A nanobody approaching this G5P family DNA-binding protein from Vibrio faced a chemically mixed site. Nonpolar side chains on strands and a helical segment lay among arginines, aspartates and exposed backbone, so any surface buried there brought polar groups that needed partners. The binding changes described here, like the structures, were computational predictions and not experimental observations.

Target: MLVIEVAPEDVKVTTRIIPARGDNPARTVYDQTVLFRMGGRSIIESRLSHDSENDRLEAGLYTLDGSSYQINNFGGAELKKGYQQTIIPLKQAIAPFMNSLK

Starting nanobody: QVQLVESGGGLVQPGGSLRLSCAASGFPFRRLDMAWFRQAPGKEREGVSWLTASGSRATYVDSVKDRFTISRHNANNTVYLQMNMLKPEDTAIYYCAARPSPLWPSDPEPDYYWGQGTQVTVSS

This is the structural model for those sequences.
């Protein structure tokens, strides 16, 4: 299972400006450090973008919601494009299945 | 696939008001940046207003500032454009547009999904 971790020291954001392009105005985004637990001992640092400082994640464990995946034409599971993915708290992701884990 | 359905267009006299609505489906609405564009006869489609997914920032083209207000209502997956003090030059087909808000800094900007448009006619 992909686990995304927000460490207590990473409950903060840094500002980044996306410049105006064509008819699209400039916009400010708020980047937050996260840790990807890739299985075994592999931990990769990455960035998550928010469109408001108030959307920053609290410390804890997260994952991708099942809607972040698709079944391709060959019946294989694959990730959707990054912007189509949804991050949810890990406890929320597993809660519907807890009875099946007995 | 994001699906967008506009409504609320019509005929109105100069100085009048209209409220456009756009219902979105097929993607988590809280993750959608929403916008309104318009295209007058014989002209290129132009941006009118933009609202970020969080609702934290609204932007307007200069010609509609202080007359138009963009808003979103997350409970019913709808974005609105309140148009006041309408002028004949506001006559156009108004398009709702949406795209997912950036999630990872390395992602390219996604293309807009478009509604089919709603006609607004301001005639004296």
């Amino acid at each position: 299972m992909l686990v995304i971790e927000v460490a207590p020291e990473d409950v903060k954001v840094t500002t980044r400006i996306i410049p105006a392009r064509g008819d699209n105005p400039a916009r400010t985004v708020y980047d937050q450090t996260v840790l990807f637990r890739m299985g075994g001992r592999s931990i990769i640092e990455s960035r998550l973008s928010h469109d408001s400082e108030n959307d920053r994640l609290e410390a804890g464990l997260y994952t991708l919601d099942g809607s972040s995946y698709q079944i391709n034409n060959f019946g294989g599971a694959e990730l959707k494009k990054g912007y189509q993915q949804t991050i949810i708290p890990l406890k929320q992701a597993i809660a519907p299945f807890m009875n099946s884990l007995k | 696939q994001v699906q967008l359905v506009e409504s609320g267009g019509g005929l109105v006299q100069p100085g009048g008001s209209l409220r456009l609505s756009c219902a979105a489906s097929g993607f988590p609405f809280r993750r959608l940046d929403m916008a309104w564009f318009r295209q007058a006869p014989g002209k290129e489609r132009e941006g009118v207003s933009w609202l970020t997914a969080s609702g934290s920032r609204a932007t307007y083209v200069d010609s509609v500032k202080d007359r138009f207000t963009i808003s979103r209502h997350n409970a019913n997956n709808t974005v609105y454009l309140q148009m006041n003090m309408l002028k004949p030059e506001d006559t156009a087909i108004y398009y709702c547009a949406a795209r997912p808000s950036p999630l990872w800094p390395s992602d390219p900007e996604p293309d807009y999904y478009w509604g089919q448009g709603t006609q607004v006619t301001v005639s004296s």

Residues were numbered sequentially along each chain, without an antibody numbering scheme. Each substitution was made in the reference, the best nanobody up to that round.

## Round 1: Y112S

There was reason to expect that Y112S would weaken binding. The CDR3 tyrosine had hydrogen-bonded to target loop residue N24, which serine only grazed. Serine retained a hydroxyl but probably lacked the reach to use it, and the reference was kept.

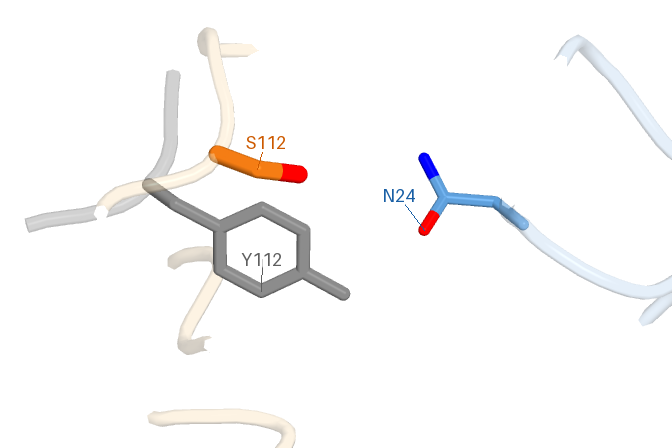
Y112S near target N24, with the old side chain in gray, the new one in orange and target residues in blue. In every panel, a dashed line is a polar contact in that particular model; a bond that most other predictions lack is treated as absent in the text.

## Round 2: R31A

R31A was predicted to impair binding severely. The CDR1 arginine had hydrogen-bonded to the backbone of target Y83 and Q85, whereas the alanine variant could not be placed reliably on the target. A long hydrogen-bond donor appeared important here, and arginine stayed.

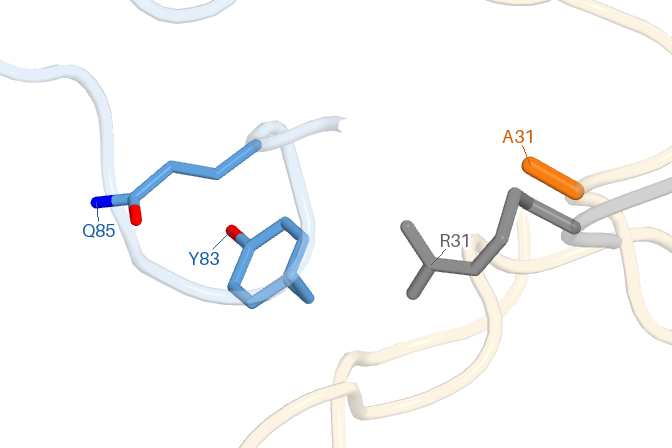
R31A with target Y83 and Q85.

## Round 3: P108A

The nanobody with P108A was a comparable predicted binder to the reference, which it did not replace. This CDR3 proline had only brushed target Y83, and alanine made no persistent contact, suggesting that the position contributed little.

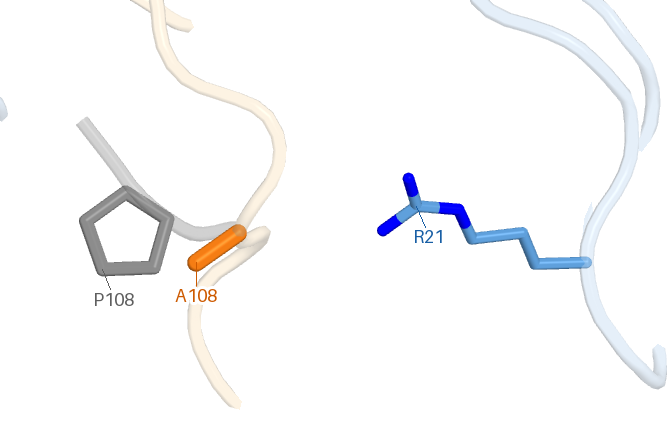
P108A with target R21.

## Round 4: W104A

With W104A, binding was expected to decrease. The CDR3 tryptophan had rested against target F36, R47, L48, G82 and I87 and hydrogen-bonded to Q85. Alanine only skimmed target R47 and S49, and the neighbouring binder L103 lost contact with target L48. A methyl group presumably left this largely nonpolar patch underfilled, so tryptophan remained.

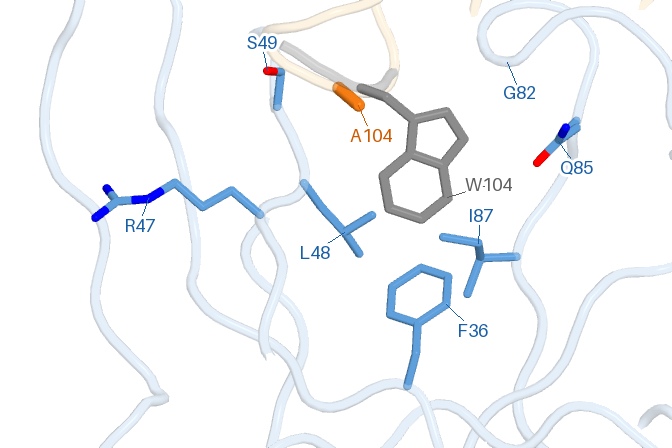
W104A among target F36, R47, L48, S49, G82, Q85 and I87.

## Round 5: L103K

The predictions suggested that L103K made binding neither stronger nor weaker. Like the CDR3 leucine, lysine lay against target L48 and Q85 and formed a backbone hydrogen bond with S49. It also touched target G82 and hydrogen-bonded to the Q85 backbone. Its long aliphatic stem plausibly stood in for leucine, but the reference was unchanged.

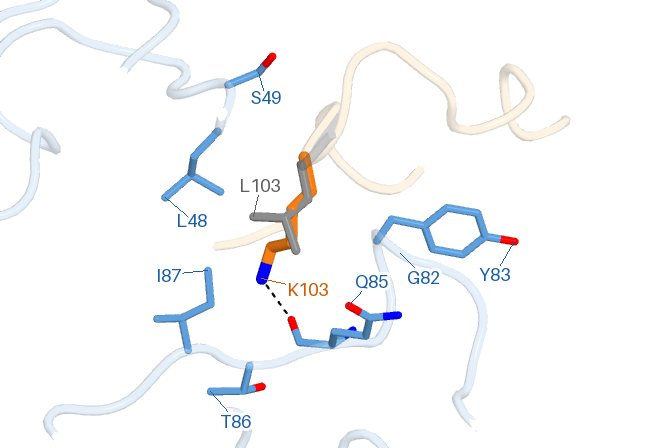
L103K beside target L48, S49, G82, Y83, Q85, T86 and I87.

## Round 6: P105T

P105T was a probable improvement in modelled binding and became the reference. The CDR3 proline had leaned on target strand residue R47. Threonine kept that contact, reached target D31 and S49, and formed a backbone-to-backbone hydrogen bond with R47. Proline lacks an amide hydrogen, so its replacement may have let the loop pair with the strand. Binder L103 and W104 also gained contacts with target I87 and V34, respectively.

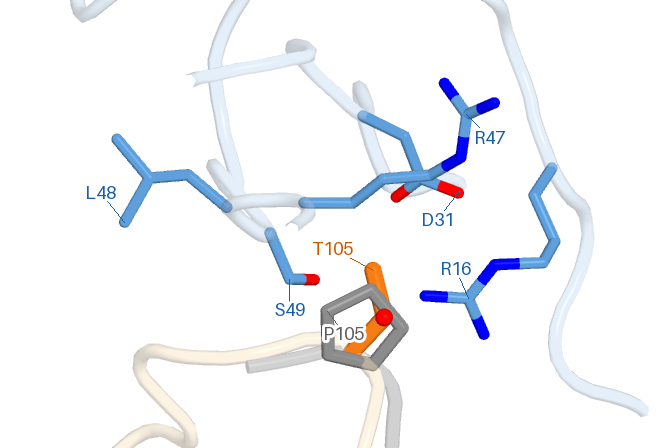
P105T with target R16, D31, R47, L48 and S49.

## Round 7: P102S

The P102S variant was computed to be a weaker binder than the reference and was set aside. Neither residue at this CDR3 position made more than glancing contact, so direct interactions did not explain the result. Binder A53 and D107 lost hydrogen bonds to target D51 and Y83, respectively, hinting that proline had helped hold the loop in shape.

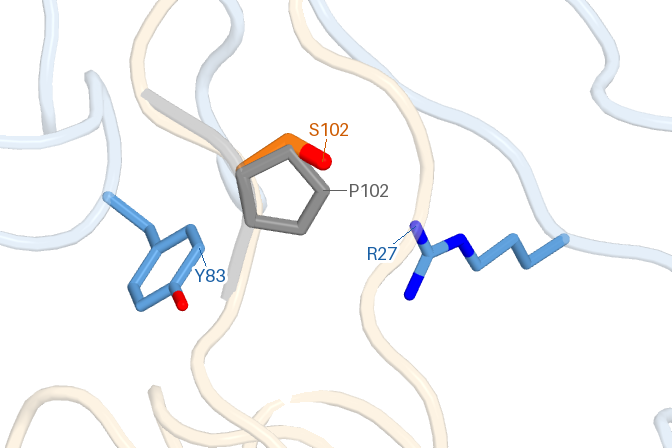
P102S near target R27 and Y83.

## Round 8: L103G

Once L103G was introduced, predicted binding fell below that of the reference. Glycine preserved the backbone hydrogen bond with target S49 but gave up leucine's contacts with target L48, Q85 and I87. Since lysine had been tolerated, the position seemed to need a side chain long enough to cover this surface. Leucine was retained.

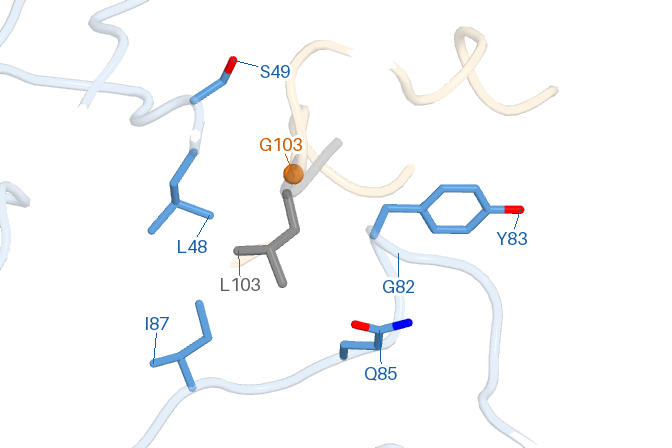
L103G beside target L48, S49, G82, Y83, Q85 and I87.

## Round 9: S54N

There were grounds to expect weaker binding from S54N, which was not adopted. The CDR2 serine had hydrogen-bonded to target D51 through both backbone and side chain. Asparagine made only marginal contact with target D51 and S52, and binder A53 lost its bond to D51, although binder S101 gained one. The larger amide probably fitted this close approach poorly.

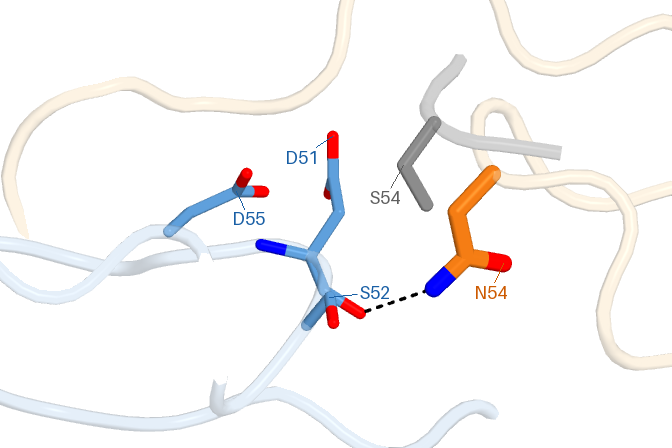
S54N with target D51, S52 and D55.

## Round 10: R31I

R31I was a probable severe impairment in the model, and arginine was kept. No dependable binding arrangement emerged. Isoleucine offered more bulk than alanine, but its side chain could not reproduce arginine's hydrogen bonds to the backbone of target Y83 and Q85.

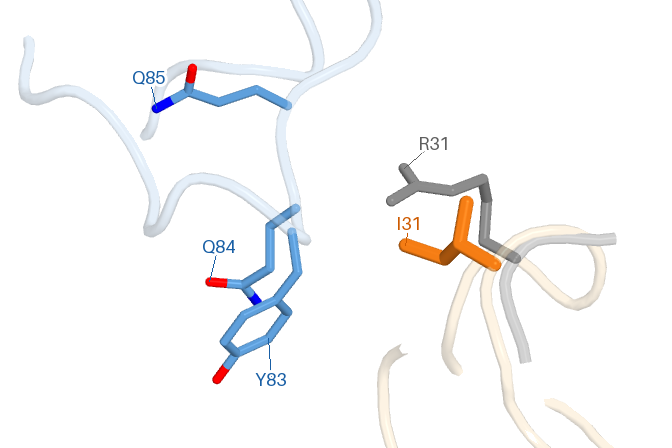
R31I with target Y83, Q84 and Q85.

## Round 11: R31V

The nanobody carrying R31V was a far weaker predicted binder and was discarded. Its position on the target was again uncertain. Alanine, isoleucine and valine all lacked arginine's reach, charge and donors for the target backbone, and these rounds could not separate those properties.

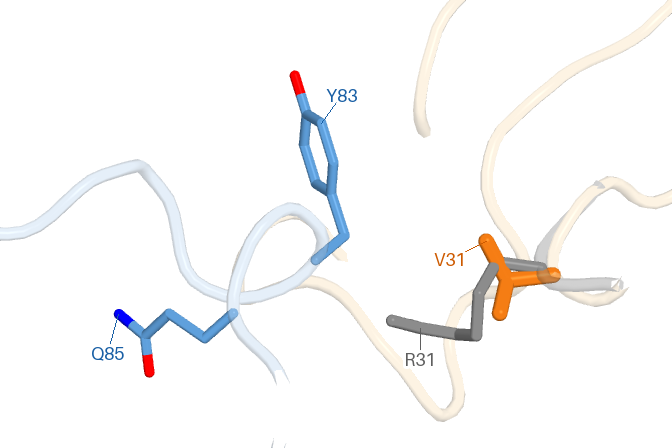
R31V laid onto the earlier design's pose, with target Y83 and Q85.

## Round 12: P110R

With P110R, binding was expected to decrease sharply, so proline stayed. This CDR3 residue had lain against target Y83, while the arginine variant yielded no trustworthy complex. Lost ring packing, a looser loop or added positive charge near target R27 could each have contributed.

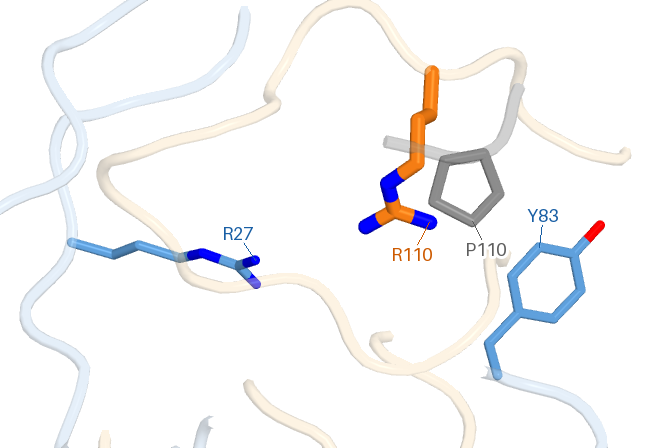
P110R laid onto the earlier design's pose, with target R27 and Y83.

## Round 13: L103I

There was reason to expect that L103I would make binding much weaker, and it was not carried forward. The nanobody shifted on the target. Isoleucine touched target V29, S49 and H50, giving up leucine's contacts with L48, Q85 and I87 and its backbone bond to S49. Binder P100 also left target Y83. Leucine, lysine and glycine had all kept the S49 bond, so branching at the beta carbon may have crowded the backbone pairing.

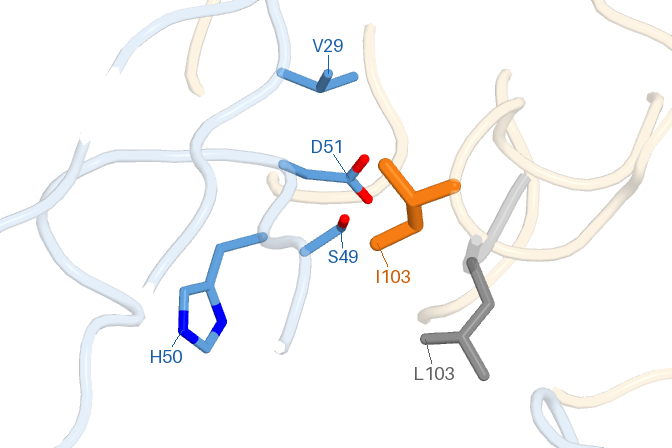
L103I with target V29, S49, H50 and D51, the old binder laid onto the new pose.

## Round 14: D33N

D33N was a likely improvement in predicted binding and became the reference. The CDR1 aspartate had formed a salt bridge with target R27 but sat near the like charge of target D51. Neutral asparagine simply rested against R27. Binder A53 and S54 lost their hydrogen bonds to target D51, while binder S101 gained one and binder F27 met target Y83. Relief of repulsion may have outweighed the lost bonds.

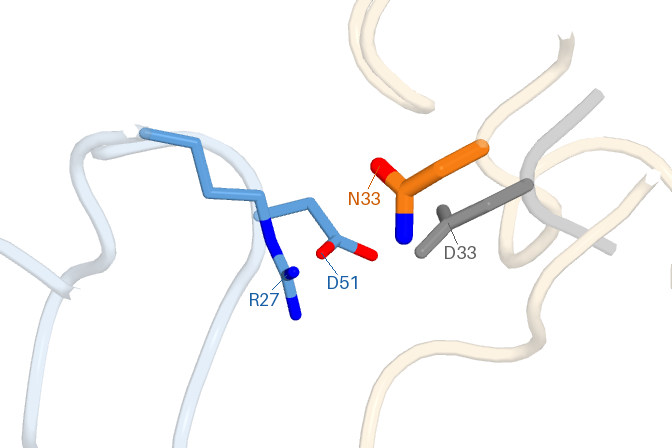
D33N with target R27 and D51.

## Round 15: R57E

The R57E variant was a stronger computed binder and replaced the reference. The CDR2 arginine had scarcely reached target A26. Glutamate lay along target strand residues R27 and T28 and hydrogen-bonded to both the backbone and side chain of T28, while binder T52 gained contact with R27. An acceptor suited those groups, and reversing the charge probably helped near the target arginine, although no salt bridge appeared.

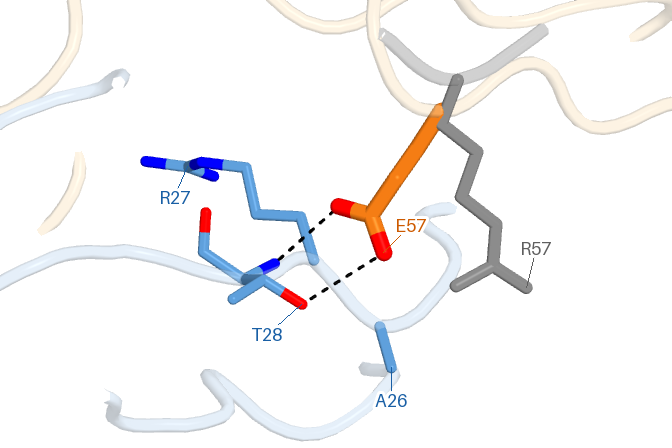
R57E with target A26, R27 and T28.

## Round 16: E109Y

Once E109Y was made, binding was expected to drop relative to the reference, and glutamate remained. This CDR3 residue had formed a salt bridge with target R27. Tyrosine instead rested on target I18 and R27, and binder T52 lost its R27 contact. The added aromatic surface apparently did not repay the lost charge pairing.

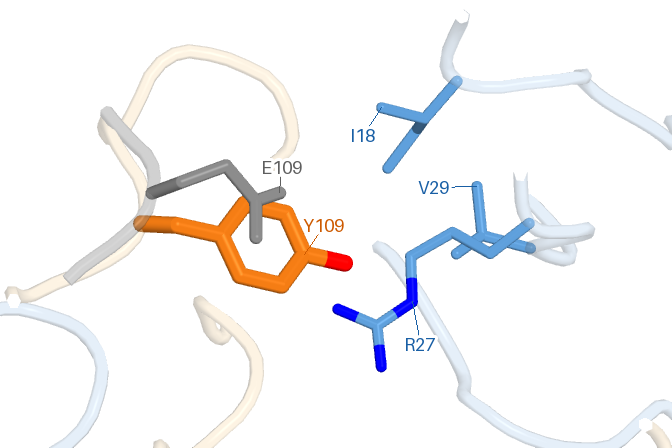
E109Y with target I18, R27 and V29.

## The resulting design

The best nanobody overall carried D33N/R57E/P105T. It was predicted to bind far better than the starting design, with a confidently modelled interface.

Final nanobody: QVQLVESGGGLVQPGGSLRLSCAASGFPFRRLNMAWFRQAPGKEREGVSWLTASGSEATYVDSVKDRFTISRHNANNTVYLQMNMLKPEDTAIYYCAARPSPLWTSDPEPDYYWGQGTQVTVSS

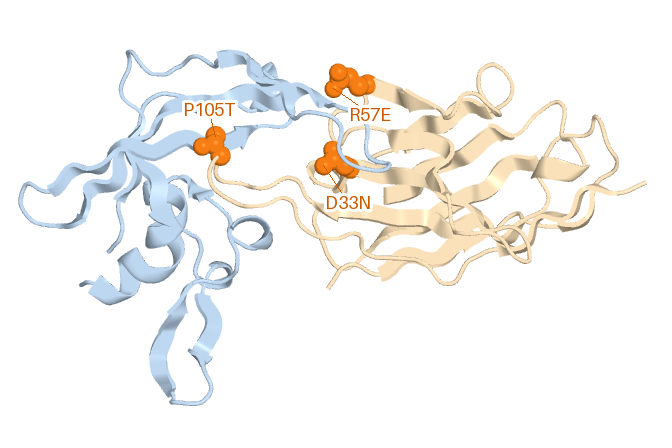
The final complex, with the target in pale blue, the binder in pale orange and side chains differing from the start as orange spheres.

In CDR3, the predictions favored a large aromatic residue at binder position 104 over target V34, F36, L48 and I87. Position 103 suited a long side chain without beta branching, leucine or lysine, while threonine at 105 allowed backbone pairing with target R47. Around target Y83, they favored binder R31 as a long backbone-directed donor and P110 as a packing partner. Binder Y112 supplied the reach to target N24, P102 may have shaped the loop, and position 108 tolerated alanine.

Near target R27 and D51, the predictions favored selective placement of charge: glutamate at binder positions 57 and 109, but neutral asparagine at 33. Serine was preferred to asparagine at 54, though that comparison preceded the loss of its hydrogen bonds to D51. The changes most disfavored were nonpolar replacements at binder position 31, arginine at 110 and isoleucine at 103, followed by others that included shortening 103, 104 or 112 and exchanging the charge at 109 for aromatic bulk.